# Shaping a nanobody against a stress-response A/B barrel protein

A phenylalanine stood among small alanines and charged side chains on a helical face of the target, with a short stretch of strand nearby. The target was a stress-response A/B barrel domain-containing protein from Actinomycetes, possibly one domain of a longer chain, and the binder was a 122-residue nanobody. Nothing was tested at the bench: all structures and all effects on binding were computed.

Target sequence: MIFHINRLTPKANLGDEQVEACLDLLREVGETCPAVKSYVVGPHPVEGFAYGAVFVIEDLDGYYEYLNHPAHLRLELEGIGLLARFEAFDLTDSDDPEIKAKIEQVQARHFAEHPEIAALVAQAASFTRPGGEG

Starting nanobody: QVQLQESGGGSVQAGGSLTLSCAASGYTNSFNIIGWFRQAPGKENEGVAAIILDDDYATYADSVKGRFTISRDNAKDTVYLRMNSLKPEDTAIYYCASIELDGSRGVPLAYWGQGTQVTVSS

The two are predicted to dock like this:
């Protein structure tokens, strides 16, 4: 099982209706993607983020299907521009010592196959600053 | 300090060929993808080709399939874009970018080169 975890804060200038539309992009992925076994979208009451989402995915094949599902592509194309902050990470019960590298390979394939999404993510100033590590 | 540097840009007549190079200097991070992107005047940035460094899996935009080839050397420090059958619509600034997938922060990090101009005259 791979638990794909997202934490996000919409831009401050969005009204309640626009914020709900942002969350509905996440919910549509959970409702329509067969590779998503279960999902949660809701408040994230920890300082630094307003909302969170968890998608439960069985394996790497399901992870690739999830990333490339039309609802997820729409989430990326329409959702990235609505966010002030975003973090995502994976938790897994896999005993494969290479599972992190394999997840990264699946993500790499997704971006290589969708150059318009790769360009959007790479140009998003809040996500992709060179030298942002410290 | 890691930098990406494009070279090989220039002017060519329609139907001609150019090969772009992308070299890392001051290296060496483990990059997951190296891609070529282009921006023509008045247009949005467009992905052209990408290569996954782990297995050399390569992808292309539909507008360049069959004409452009992305490759790299075995030392993994230089990526090439061979551009054949060039058309005036291929005129753009071409950027090399590396995309690092670091699960500790959960977002891709991108490093961009300075760009190299390709001009294709009719």
């Amino acid at each position: 099982m791979i638990f794909h975890i997202n934490r996000l804060t919409p831009k401050a200038n969005l009204g309640d209706e626009q914020v709900e539309a942002c969350l509905d992009l996440l919910r549509e992925v959970g409702e329509t993607c067969p590779a998503v076994k279960s999902y949660v979208v809701g408040p994230h009451p920890v300082e630094g983020f307003a909302y969170g989402a968890v998608f439960v995915i069985e394996d790497l094949d399901g992870y690739y299907e999830y990333l490339n599902h039309p609802a997820h592509l729409r989430l990326e194309l329409e959702g990235i521009g609505l966010l002030a902050r975003f973090e995502a990470f994976d938790l897994t019960d896999s005993d494969d010592p290479e599972i992190k590298a394999k997840i990264e390979q699946v993500q790499a394939r997704h971006f290589a196959e969708h150059p318009e999404i790769a360009a959007l993510v790479a140009q998003a100033a809040s996500f992709t600053r060179p030298g942002g590590e410290g | 300090q890691v930098q990406l540097q494009e070279s090989g840009g220039g002017s060519v007549q329609a139907g001609g060929s150019l090969t772009l190079s992308c070299a890392a200097s001051g290296y060496t991070n483990s990059f997951n993808i190296i891609g070529w992107f282009r921006q023509a005047p008045g247009k949005e940035n467009e992905g052209v080709a990408a290569i996954i460094l782990d297995d050399d899996y390569a992808t292309y935009a539909d507008s360049v399939k069959g004409r452009f080839t992305i490759s790299r050397d075995n030392a993994k420090d230089t990526v090439y874009l061979r551009m054949n059958s060039l058309k005036p619509e291929d005129t753009a600034i071409y950027y090399c970018a590396s995309i690092e997938l670091d699960g500790s922060r959960g977002v891709p990090l991108a490093y961009w080169g300075q760009g190299t101009q390709v001009t294709v005259s009719s």

Residues are numbered sequentially along each chain, without an antibody numbering scheme. At the start, the nanobody's CDR2 loop lay against target A108, R109, A112 and E113, while CDR3 reached from the helical face, including F111, to the strand at E87 and A88. Each design was built on the best one so far, called the working design, and compared with it.

## Design 1: G103R

Binder G103, in CDR3, had no side chain and met target E104 through a backbone hydrogen bond. With arginine there, predicted affinity rose, and this became the working design.

R103 formed a salt bridge with E104, and the binding pose shifted. A long, positive side chain suits an exposed glutamate, so the charge pair was the likely source of the gain, although the shift may have contributed.

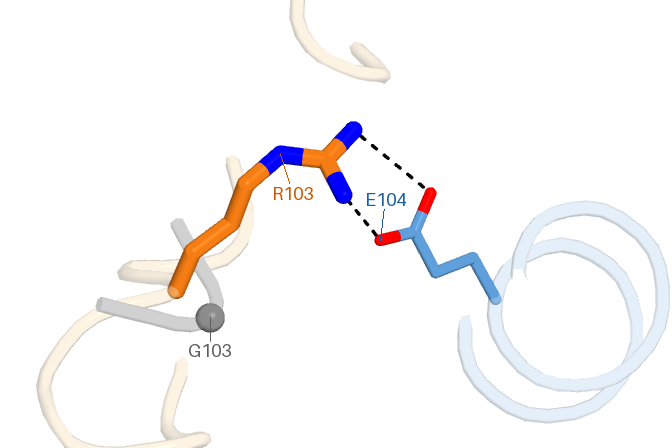
G103R beside target E104, with the old binder laid onto the new pose; close-ups show the old side chain in gray, the new one in orange and target residues in blue. In every panel, a dashed line is a polar contact in that particular model; the text counts only contacts that most of the models share.

## Design 2: T59K/R105H/G106R

In CDR2, binder T59 hydrogen-bonded to the backbone of target A112 and rested against A112 and E113. In CDR3, R105 shared a backbone hydrogen bond with target A88, which G106 only grazed. The design ranked far lower and was dropped.

The model could not place this nanobody with confidence, so no new contacts could be read. Lysine may have been too long for the spot threonine filled, or arginine may have crowded the loop beside the strand, but neither edit could be singled out.

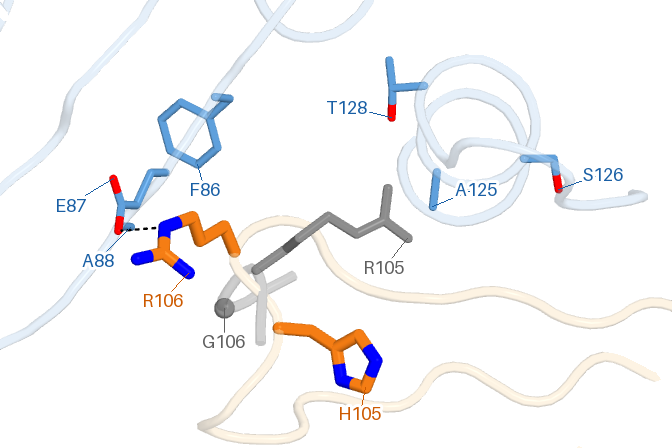
R105H and G106R, with target F86, E87, A88 and A125 among the residues drawn.

## Design 3: T59V

This edit swapped the hydroxyl of binder T59 for a methyl group, at the spot where threonine touched target A112 and E113 and bonded to the A112 backbone. The modelled interaction got much weaker, and T59 stayed.

Valine still touched both target residues, but the hydrogen bond was gone and the pose moved. Because the two side chains are nearly the same shape, this single edit pointed to the hydroxyl as an anchor that nonpolar contact could not replace.

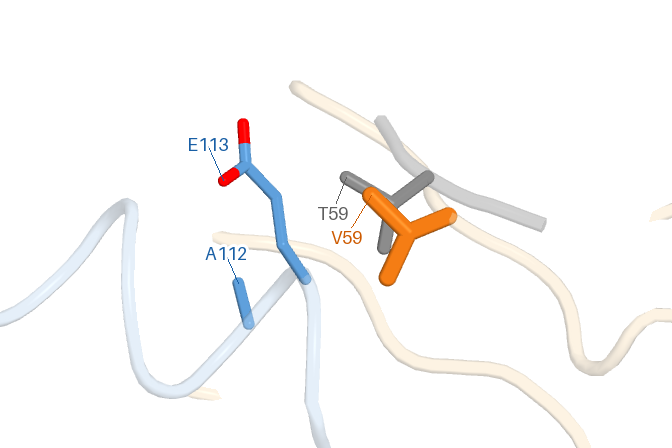
T59V next to target A112 and E113.

## Design 4: I52T/Y57R

Both positions belonged to CDR2. Binder I52 sat against target A108, R109 and A112, while Y57 lay along R109 and E113 and hydrogen-bonded to E113. The pair of edits was predicted to be strongly deleterious and was not kept.

No reliable pose emerged. Threonine would offer less nonpolar surface to the alanines, and arginine, although it might pair with E113, would bring a positive charge close to R109. Either could have unsettled the loop.

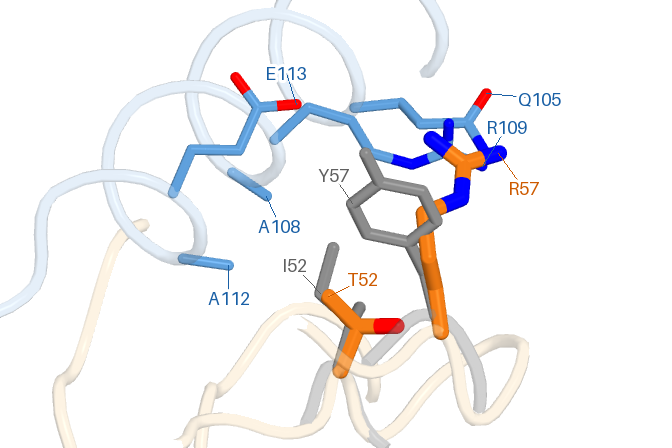
I52T and Y57R near target Q105, A108, R109, A112 and E113, with the variant laid onto the earlier design's pose.

## Design 5: Y57W/L101Y/L109N

Binder Y57 had its contacts with target R109 and E113. In CDR3, L101 touched target E104, Q107 and F111, and L109 just brushed A122. Predicted affinity fell sharply, leaving the working design unchanged.

The placement of the nanobody was too uncertain to explain the loss. Tryptophan lacks the hydroxyl that tyrosine could offer E113, and a tyrosine at 101 may have been too bulky, but both ideas remained conjecture.

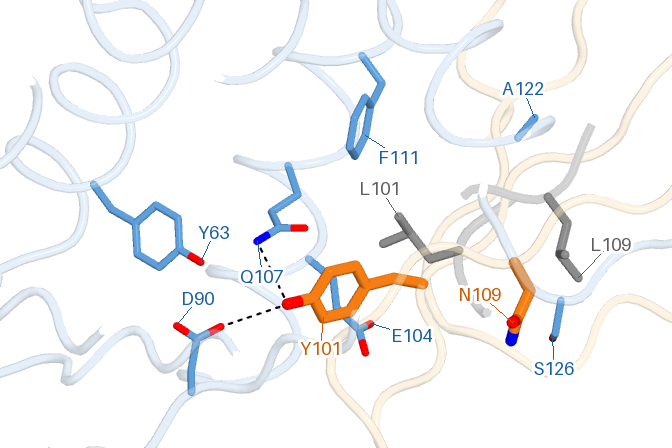
L101Y and L109N, with target E104, Q107, F111 and A122 among the residues drawn.

## Design 6: I99F/R105I

In CDR3, binder I99 touched target A118, and R105 held the strand through its backbone bond to A88. The variant was predicted to bind more tightly, so both edits joined G103R in the working design.

F99 covered A119 as well as A118, and I105 kept the backbone bond, which needed no arginine side chain. Elsewhere, binder L109 came to rest on target R129, and R103 approached the like charge of target K100. An aromatic ring plausibly made better use of the flat alanine patch, and isoleucine may have favored an extended backbone, though the two edits were not separated.

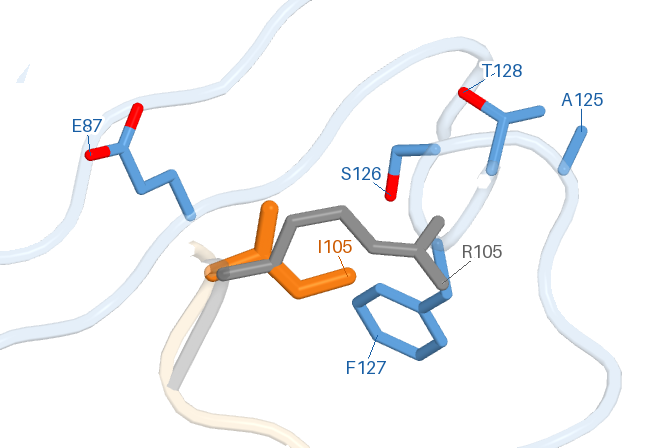
R105I near target E87, A125, S126, F127 and T128.

## Design 7: Y57W/L101N/R103N

Binder Y57 hydrogen-bonded to target E113 and lay against R109, while L101 touched E104, Q107 and F111. R103 contacted K100 and E104, forming its salt bridge with the latter. This combination ranked much lower and was set aside.

The model found no trustworthy pose. The asparagines removed a nonpolar side chain and a favorable charge together, which probably weakened the hold of CDR3. Y57W had now appeared in two heavy losses, but never alone.

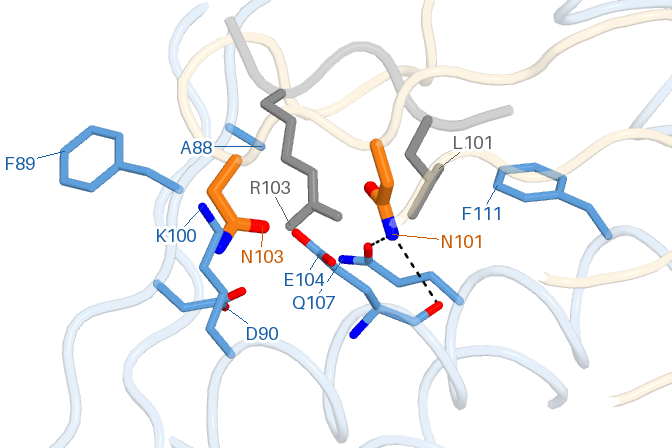
L101N and R103N, with target K100, E104, Q107 and F111 among the residues drawn.

## Design 8: I52L/F99M

Both edits exchanged one hydrophobic side chain for another. Binder I52 had touched target A108, R109 and A112, and F99 had covered A118 and A119. The result was predicted to bind far more weakly, and neither edit was carried forward.

L52 no longer reached A112. M99 kept A118 but traded A119 for F111 and A122, while binder V107 lost target V121 and P108 lost A118. The fit seemed to depend on shape as well as hydrophobicity, although the loss could not be assigned to one position.

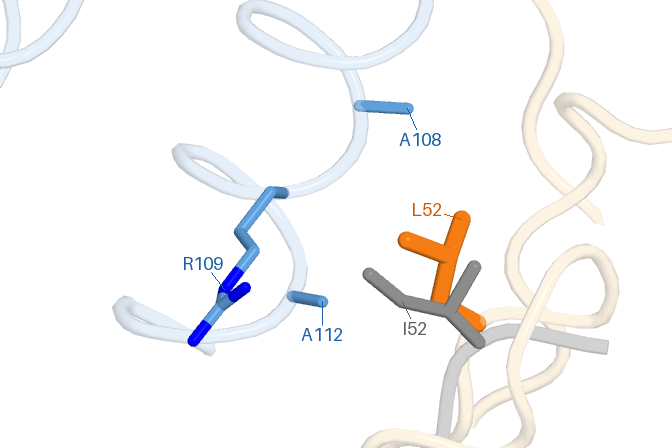
I52L against target A108, R109 and A112.

## Design 9: D56G/V107L/L109I

Binder D56, in CDR2, had no stable contact with the target. In CDR3, V107 touched target F86 and V121, and L109 rested on R129. The modelled interaction got stronger, and all three edits entered the working design.

L107 kept both partners and extended to A125, whereas I109 only skimmed A122 and G56 made no lasting contact. Binder D55 gained a hydrogen bond to target Q105 and F37 reached E116, while L101 lost Q107 and P108 lost A118. Leucine may have filled the nonpolar patch between strand and helix better, or glycine may have let CDR2 settle; no variant distinguished these explanations.

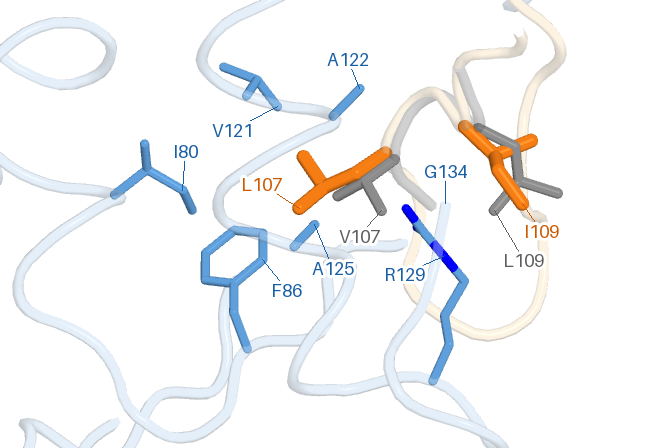
V107L and L109I among target I80, F86, V121, A122, A125 and R129.

## Design 10: D54S/A58T

Neither binder D54 nor A58, both in CDR2, touched the target consistently. The edits were predicted to be about neutral and were not adopted.

S54 made only glancing contact with target Q105, T58 made no steady contact, and binder F37 lost E116. Both positions apparently lay too far to the side of the interface to matter much.

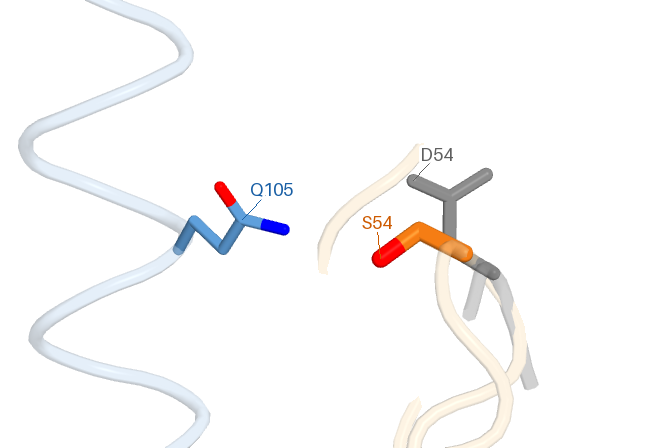
D54S near target Q105.

## Design 11: L101E/L107M

Binder L101 rested against target E104, and L107 lay on F86, V121 and A125. Predicted affinity fell, so both leucines stayed.

M107 kept the same partners, but E101 placed a negative charge next to E104. Repulsion between the glutamates was the likelier cause, though a cost from the more flexible methionine could not be excluded.

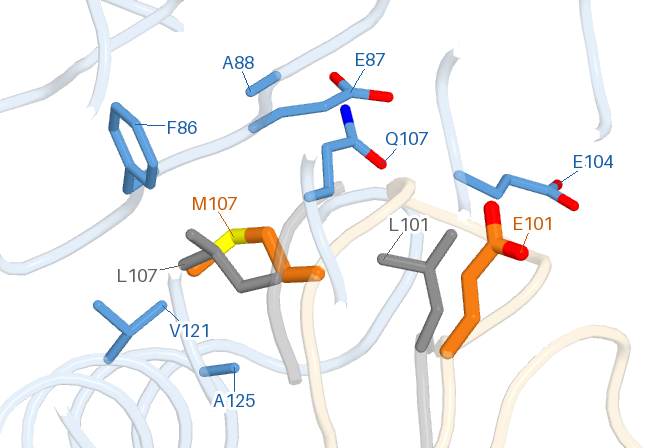
L107M and L101E, with target F86, E104, V121 and A125 among the residues drawn.

## Design 12: D54S/A58T/E100Q

Like binder D54 and A58, E100 in CDR3 had no regular partner on the target. The design ranked about level with the working design, which was retained.

None of the new side chains found a steady contact, and binder F37 again lost target E116. Removing negative charges that faced no partner seemed to achieve little.

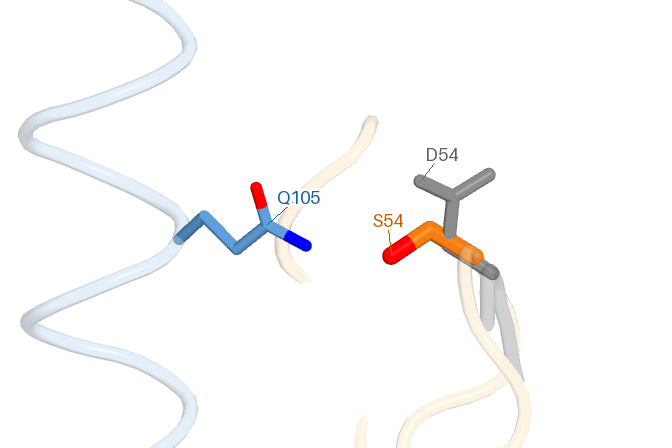
D54S, from the three-edit variant, with target Q105.

## Design 13: D102P/R103L/L107F

Binder D102 had no steady contact. R103 formed the salt bridge with target E104 while lying close to K100, and L107 touched F86, V121 and A125. This variant was predicted to bind more weakly and was discarded.

L103 touched K100 and E104 but could not pair charges, F107 lost V121, and P102 stayed off the target. Binder I105 lost its backbone bond to A88, L101 moved from E104 to A108, and F31 lost A108. The missing salt bridge probably outweighed any relief from K100, though the proline or the larger ring could also have distorted the loop.

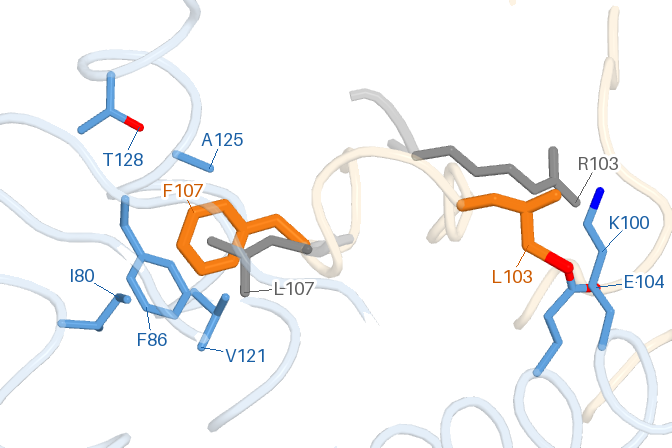
L107F and R103L, with target F86, K100, E104, V121 and A125 among the residues drawn.

## Design 14: D54S

Here binder D54, which had no stable target contact, was edited alone. Predicted affinity was essentially unchanged, and the aspartate stayed.

S54 had no stable contact either. Together with designs 10 and 12, this suggested that the interface did not depend on a charge at 54.

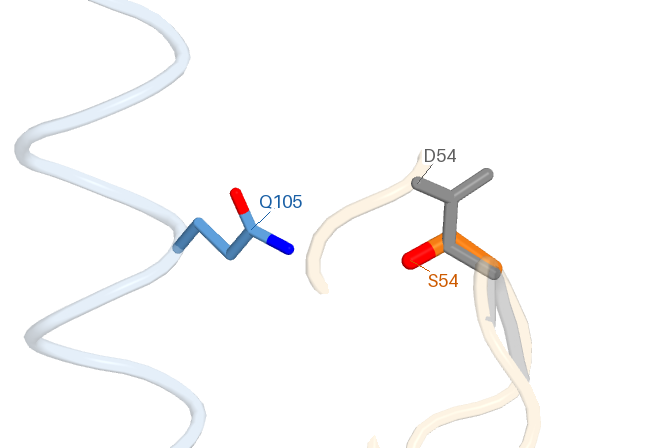
The single edit D54S beside target Q105.

## Design 15: N32G

Binder N32, in CDR1, made no sustained contact with the target. The modelled interaction stayed about as strong, and the edit was not kept.

G32 also stayed clear of the target. Binder I105 picked up E87 while F37 lost E116, distant changes that the local contacts did not explain.

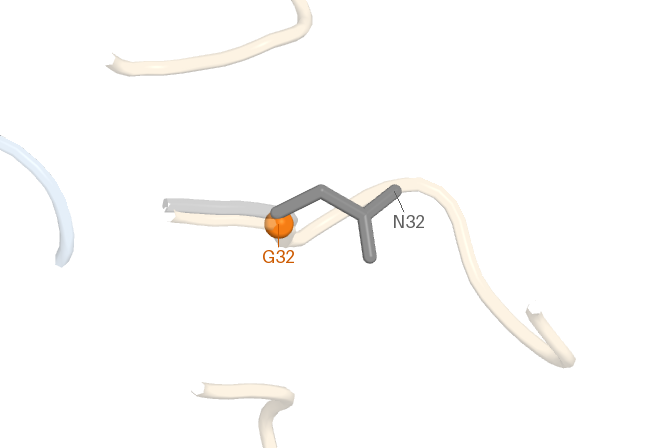
N32G, with no target residue close enough to be drawn.

## What this target wants from a binder

The best design overall was design 9, carrying D56G/I99F/G103R/R105I/V107L/L109I. It ranked far higher than the starting nanobody, and its interface was predicted with confidence.

Final nanobody: QVQLQESGGGSVQAGGSLTLSCAASGYTNSFNIIGWFRQAPGKENEGVAAIILDDGYATYADSVKGRFTISRDNAKDTVYLRMNSLKPEDTAIYYCASFELDRSIGLPIAYWGQGTQVTVSS

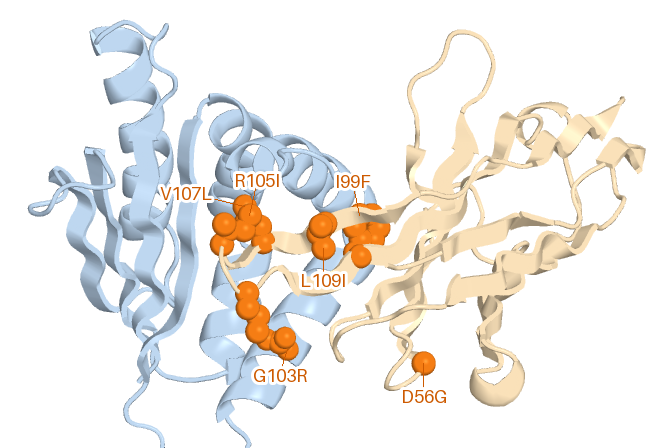
The whole final complex, with the target in pale blue, the binder in pale orange and side chains that differ from the start as orange spheres.

The predictions favored polar groups at two spots, each supported by a single edit: threonine at binder 59, bonded to the backbone of target A112, and arginine at 103, paired with E104. Binder Y57 added a hydrogen bond to E113, D55 engaged Q105 and R109, and the backbone at 105 held the target strand at A88.

Around these, the predictions favored closely fitted nonpolar side chains, although the evidence came from combined edits. Binder I52 suited target A108 and A112, F99 covered A118 and A119, and L107 lay on F86, V121 and A125. Binder I33 and P108, never edited, both contacted target F111.

The changes to avoid, on these predictions, were removing the hydroxyl at binder 59, giving up the positive charge at 103 and placing an acid at 101 beside target E104. Every design that replaced I52, Y57 or L101 ranked lower, always with other edits present. The substitutions tried at 32, 54, 58 and 100 made little predicted difference.